# A nanobody against an IS110 family transposase

The target, an IS110 family transposase from Rhodobacterales (possibly just one domain of it), has this sequence: MNTVSPERVIGIDVSRDWLDIHCLPGGERFRLPNAPEGHAQAVTMARRQGALVCFEATGGQEWRLWAALDAAEIVTRQLPPAQIKAFAASRGTRAKTDRIDAELIARFMVFRPDAGRSHPAGKVRGLRA

The starting nanobody is: QVQLVETGGGLVQAGGSLRLSCAASGRTGRLNAMAWFRQAPGTEREFVALINWEGRTDYADSVKGRFVISRDNDKNMAYLQMNSLKSEDTAIYYCGANHLIGNSILPSRDLYLYWGQGTQVTVSS

Predicted structure:
């Protein structure tokens, strides 16, 4: 596990139908469908930017995106919502409904480069090659 | 799988016009942004023009006022009308497309998922 902060981060706020994306350090914002075509676009963006992709645990809505990113060997982190909310509070960021958005996810990843989990299948992928 | 095929390239005299077409086929879904990039020998692929699904456009400064991008969403086609051509417009022109939806139209080639093979445009003096 590396302790070096990632140079480029893509934070993704995953919902049933959408992926809301925030890229750092540039600040670009996008929305993709939470579907195979959107997952392919997220992979392409991450690969070409050399970016780490992070998202919050959502209880399953992120699983297909996560699998697609892992299959393409993109570095990923699934982040714990409670830590992201604590980070938001420490920044003075106001969340009207306690909602975590893509920017907050991305900035938390930069702040805590050791946070979160890697994809389980990625740890054994080399053994099955 | 989405395939992009460019047509309309060729040789033209300076001051002349060409119209490029880009046809998307396969499992396209909604191709939100379609764009033209170009590459001259020894250079990187550079942005020329883009158009999103709603018809918003952006152009490189070097082509503003001379080039017009348009699209036909029903046919998954994009077009580049190139007028008042100059020798520095000589390049291979590539069509690109993506699924991005958002407030920003970004000219960065890194945002394009699909690419065509390119079509040569040569402008003679």

The site pairs a strand region of the target, G27 through P33, with a helical surface formed by E37, A40, Q41, T44, M45 and R48. Strands offer backbone hydrogen bonds, while side chains such as the target's F30, L32 and M45 offer hydrophobic surface.

Every structure and binding outcome here comes from a model's prediction, not from an experiment. Residues are numbered sequentially along each chain, with no antibody numbering scheme. All substitutions are in the nanobody, and each variant is built on and compared with the running best.

## The CDR3 loop and a CDR1 glycine

H99D/L111Y reduces predicted binding. It adds an acid near the beginning of CDR3 and an aromatic ring near the end. The model cannot place either the starting design or this variant reliably, so there are no trustworthy contacts to compare.

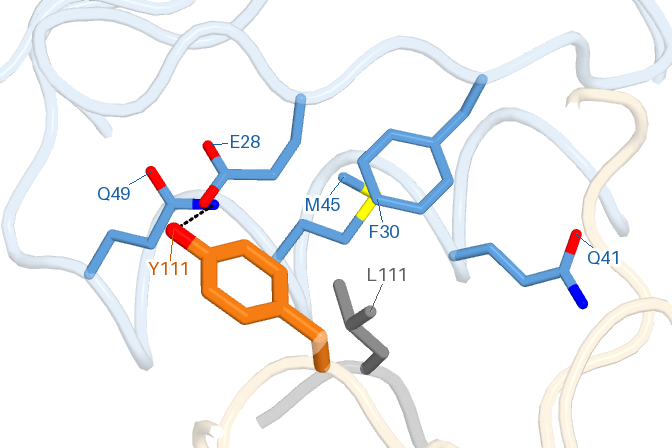
L111Y near target F30, Q41 and M45, with the old side chain in gray, the new one in orange and target residues in blue. In every panel, a dashed line is a polar contact in that particular model; the text counts only contacts that most of the models share.

H99G/L100W/I101E underperforms the starting design in silico. Three consecutive CDR3 positions become more flexible, bulkier and negatively charged, respectively. The binding mode remains uncertain, and their effects cannot be separated.

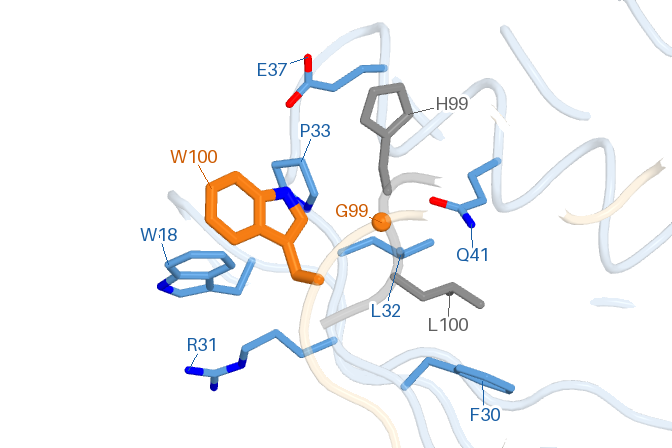
L100W and H99G with target F30, R31, L32, E37 and Q41.

With G29I/H99R/L106A, predicted binding is weaker. A CDR1 glycine gains a branched side chain, while CDR3 gains a positive charge and loses some hydrophobic bulk. No dependable placement emerges to show which change matters.

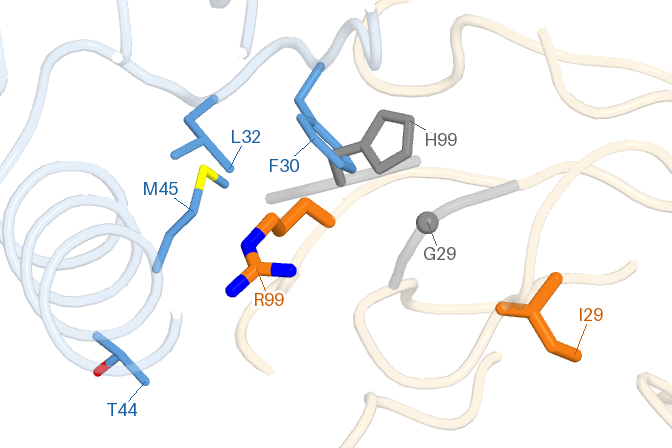
H99R and G29I with target F30, L32, T44 and M45, the old binder overlaid on the new pose.

Y112R is less likely to bind, by the model. Exchanging this CDR3 aromatic for a long, charged side chain leaves the docking unresolved, so contacts offer no explanation.

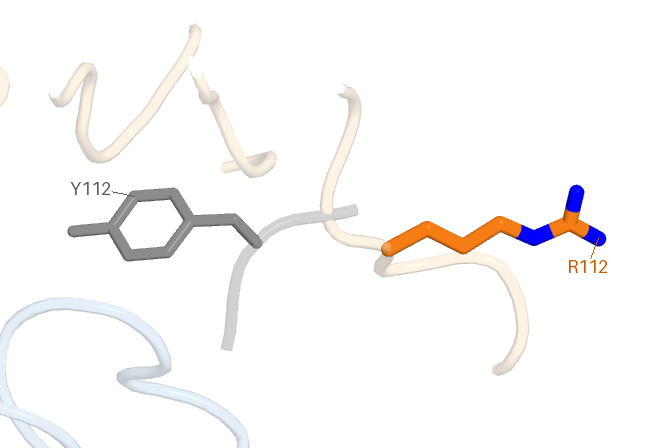
Y112R, the old binder overlaid on the new pose, with no target residue close enough to draw.

The modelled interaction gets weaker with L106W. Tryptophan brings more hydrophobic surface to the middle of CDR3, but that is not enough to settle the nanobody on the target.

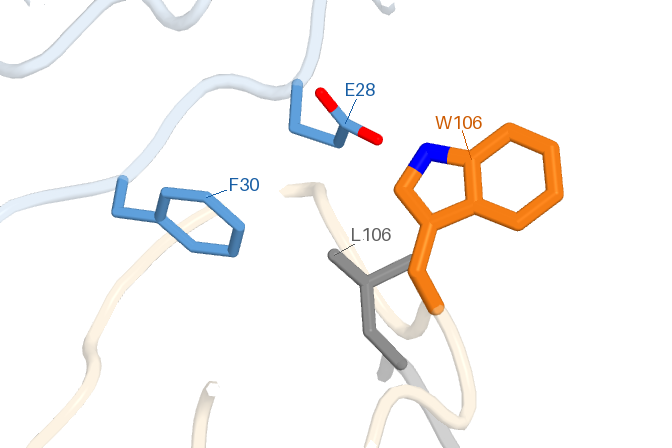
L106W beside target E28 and F30.

N98P/L100I/L111Y also underperforms in silico. It constrains the backbone at the base of CDR3 and reshapes two leucine positions, again without yielding an interpretable interface.

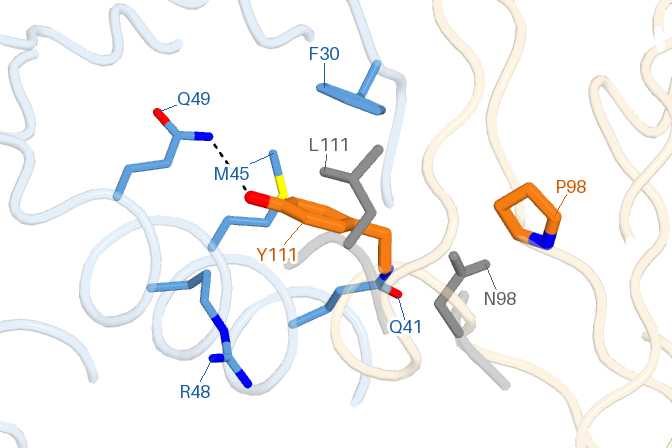
L111Y and N98P with target F30, Q41, M45 and R48.

N103D improves predicted binding and becomes the running best. The model now places the nanobody with CDR3 against the target's strand and helix, yet D103 itself makes no consistent contact there. Swapping an amide for a similarly sized carboxylate may act indirectly, through loop shape or overall charge.

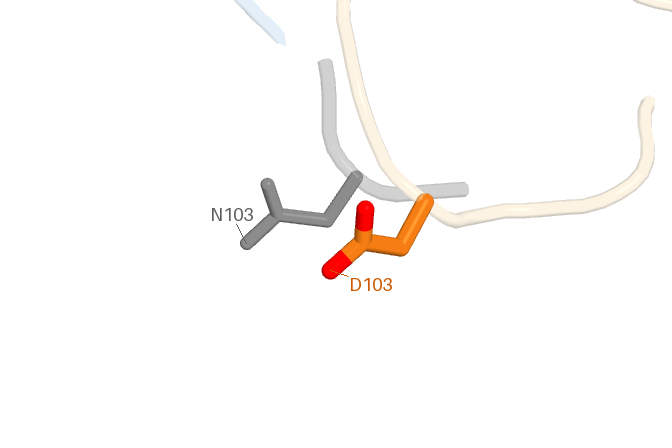
N103D, with no target residue close enough to draw.

## Along the helix, from R48 to E37

D110R makes predicted binding much weaker. In the running best, D110 of CDR3 rests against the target's R48; with arginine there, the model loses its reliable placement. A plausible reason is that an acid suits this positively charged neighbor, whereas another arginine repels it.

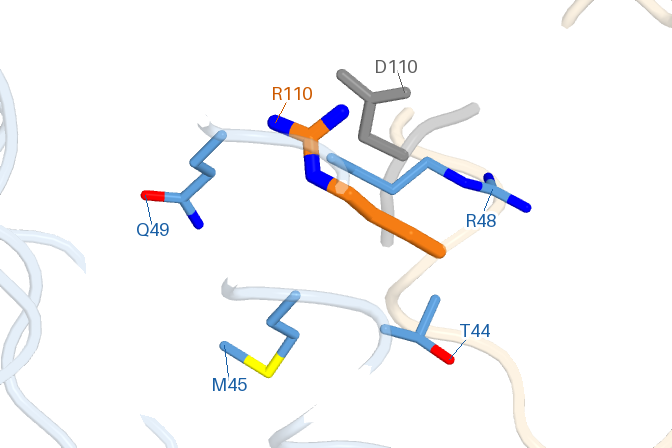
D110R with target T44, M45, R48 and Q49.

W53R/D110E leaves predicted binding essentially unchanged, and the N103D design remains the running best. Position 53, in CDR2, has no lasting target contact as either residue. E110 lies against the target's R48 just as aspartate does, suggesting that the negative charge matters more than side-chain length.

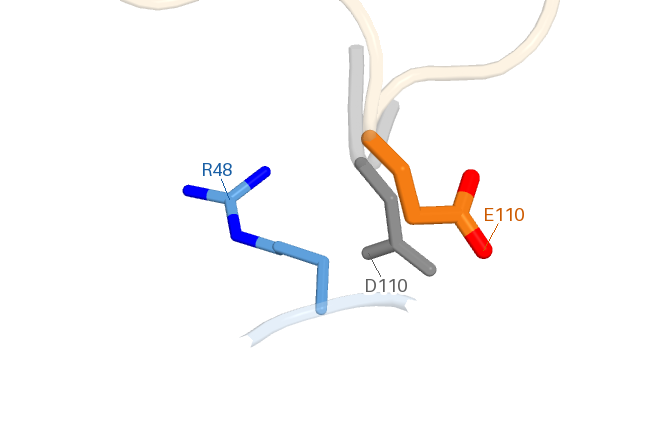
D110E beside target R48.

With H99Y/I101M/D110Y, predicted binding is sharply reduced. Before the change, H99 leans on the target's E37 and uses its backbone to hydrogen-bond to Q41. I101 contacts target W18 and R31 and pairs with the R31 backbone, while D110 meets R48. Afterwards the binding mode is uncertain. Losing the acid at 110 is a reasonable suspect, but the three substitutions are not tested separately.

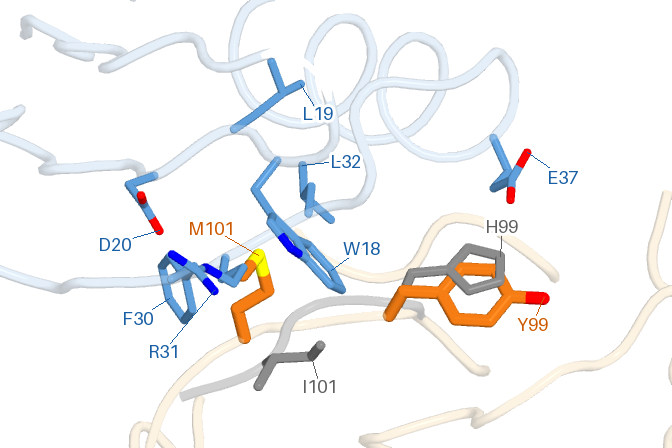
I101M and H99Y with target W18, R31, L32 and E37, the variant overlaid on the earlier design's pose.

## The middle of CDR3 and the target strand

I105P is far less likely to bind, by the model, and its placement becomes unreliable. I105 has no persistent target contact, so a lost side-chain interaction does not explain this. Proline restricts backbone angles and removes an amide hydrogen, which may be awkward for the loop in this sequence.

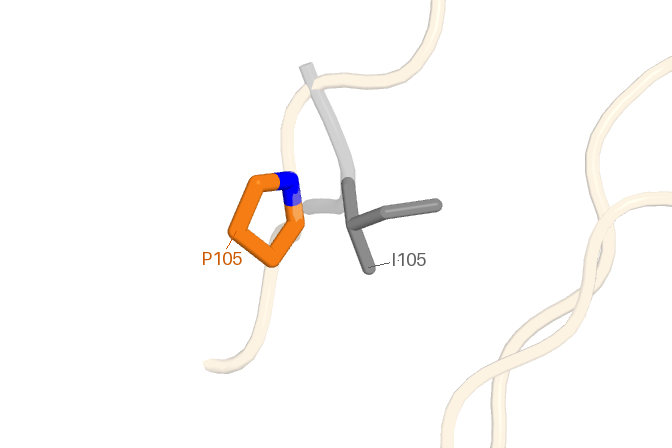
I105P, the variant overlaid on the earlier design's pose, with no target residue close enough to draw.

I101S/L106V outperforms the running best in silico and is carried forward. S101 gives up isoleucine's packing on target W18 and R31, but keeps the backbone pairing with R31 and adds a side-chain hydrogen bond to that residue's backbone. V106 loses leucine's contact with target F30. The gain plausibly comes from serine, whose small hydroxyl side chain suits an exposed strand edge, though neither substitution is isolated.

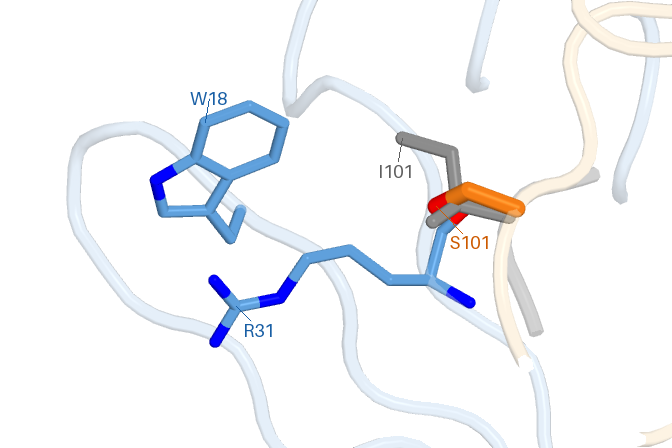
I101S with target W18 and R31.

## The contacts around R48, Q41 and F30

R109L/Y112L greatly weakens the modelled interaction. Both original CDR3 residues hydrogen-bond through their backbones to the target's R48, and the variant has no dependable docking. Leucine has the same backbone groups, so the old side chains may help hold this part of the loop in shape.

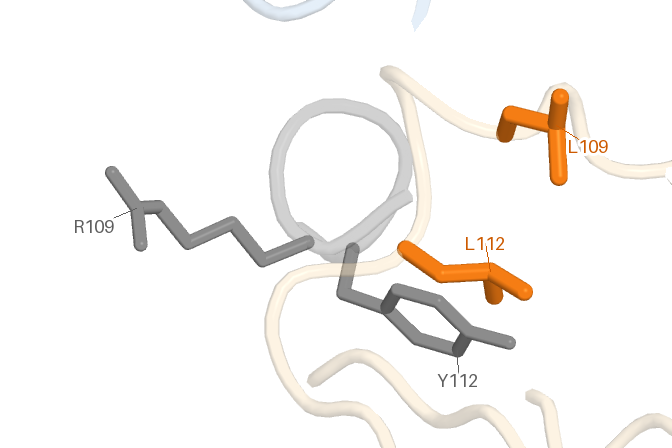
Y112L and R109L, with no target residue close enough to draw.

Predicted binding is reduced by H99L/L100I/I105W. L99 still contacts target E37 and now reaches P33, but the backbone hydrogen bond to Q41 is gone. L100 nestles among target F30, L32, Q41 and M45, whereas I100 retains only F30 and Q41. W105 loses isoleucine's faint touch on F30.

The effects spread along CDR3. S108 gains a hydrogen bond to target R48, but R109 loses its own, S104 loses its bond to the target's R29 backbone, and L111 leaves F30. Isoleucine branches closer to the backbone than leucine and may fit less well between strand and helix, although the other substitutions could contribute.

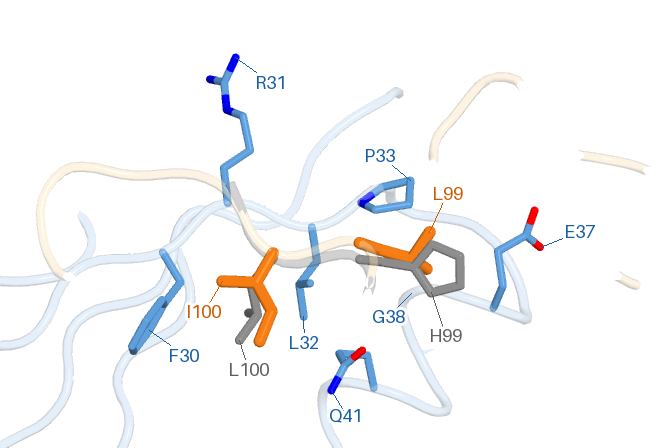
L100I and H99L with target F30, L32, P33, E37 and Q41.

H99Y/V106L/P107T gives stronger predicted binding and becomes the running best. Y99 preserves histidine's contact with target E37 and the backbone hydrogen bond to Q41. Restoring L106 recovers the packing on target F30, which valine is presumably too short to reach. Position 107 stays clear of the target as either residue, and R109 loses its backbone bond to target R48.

The recovered hydrophobic contact is the most visible gain, but the larger ring at 99 or a freer backbone at 107 could also help. Tyrosine at 99 evidently can be accommodated, which points toward the other substitutions in H99Y/I101M/D110Y.

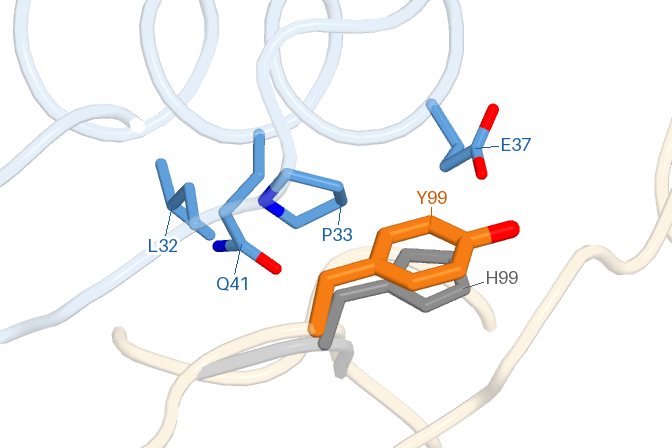
H99Y with target L32, P33, E37 and Q41.

S101V/L111Y underperforms by a wide margin in silico, and the model no longer settles on a binding mode. Valine lacks the hydroxyl that S101 offers to the target's R31 backbone. L111 sits against target F30, with its backbone bonded to Q41, and a tyrosine might crowd that space. All three variants containing L111Y fare worse, but each carries other changes too.

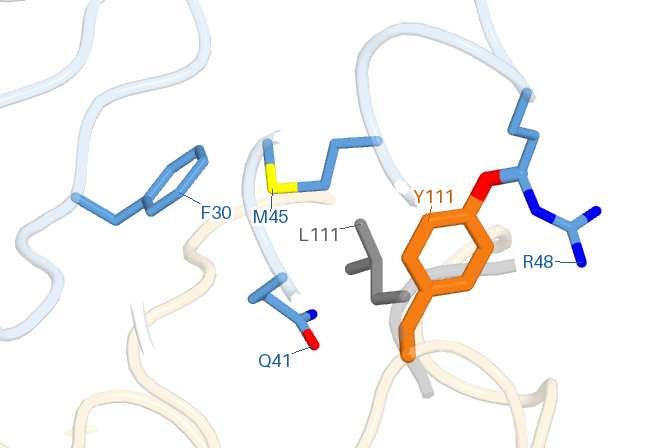
L111Y with target F30, Q41, M45 and R48.

## The loop beside R29

I105P, made on the current running best, greatly improves predicted binding and is kept. Where I105 has no consistent contact, P105 just grazes target F30. More tellingly, neighboring S104 gains a backbone-to-backbone hydrogen bond with target R29, so proline may be holding the loop in a shape that pairs with the strand.

The same substitution is strongly unfavorable in the earlier background, which lacks I101S, H99Y and P107T. Perhaps a proline at 105 fits only once the one at 107 is gone, but these variants do not show which difference is responsible.

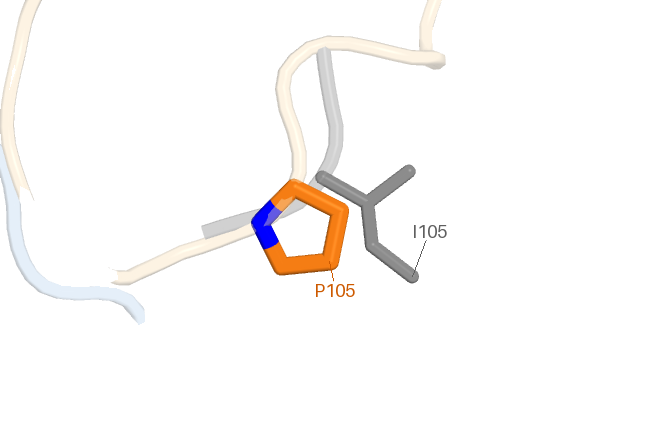
I105P, with no target residue close enough to draw.

## The assembled interface

The best design overall carries H99Y/I101S/N103D/I105P/P107T: QVQLVETGGGLVQAGGSLRLSCAASGRTGRLNAMAWFRQAPGTEREFVALINWEGRTDYADSVKGRFVISRDNDKNMAYLQMNSLKSEDTAIYYCGANYLSGDSPLTSRDLYLYWGQGTQVTVSS

Its predicted binding is far stronger than that of the starting nanobody, and the model is confident in the interface.

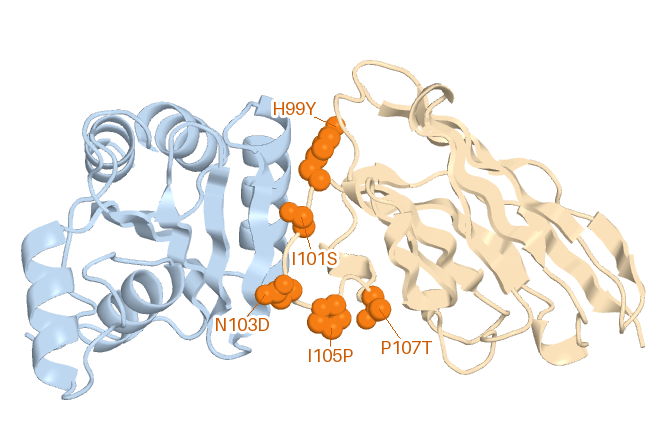
The whole final complex, with the target in pale blue, the binder in pale orange and side chains that differ from the start as orange spheres.

## What this target wants from a binder

The predictions favor a CDR3 that follows the target's strand and also covers the adjacent helix. On the strand side, they favor small hydroxyl-bearing residues. S101 pairs with the backbone of target R31 and S104 with that of R29, each also bonding through its side chain, and S104 lies against target E28 and F30.

The hydrophobic center is the target's F30, and the preferred side chain around it is leucine, at binder positions 100, 106 and 111. L100 also reaches target L32, Q41 and M45. Along the helix, a ring at 99 meets target E37, the backbones of Y99 and L111 bond to Q41, and L113 rests on Q41 and T44. Target R48 bonds to the backbones of D110 and Y112, and either acid appears acceptable at 110.

The model disfavors arginine at 110. With less certainty, since they come in combinations or from uncertain poses, it also argues against bulky aromatics in place of those leucines, isoleucine at 100 and replacing Y112. Finally, it favors D103 and P105, which scarcely meet the target and probably act indirectly. The proline is favored only with the later loop sequence, so a substitution that fails in one background can be worth revisiting once its neighbors change.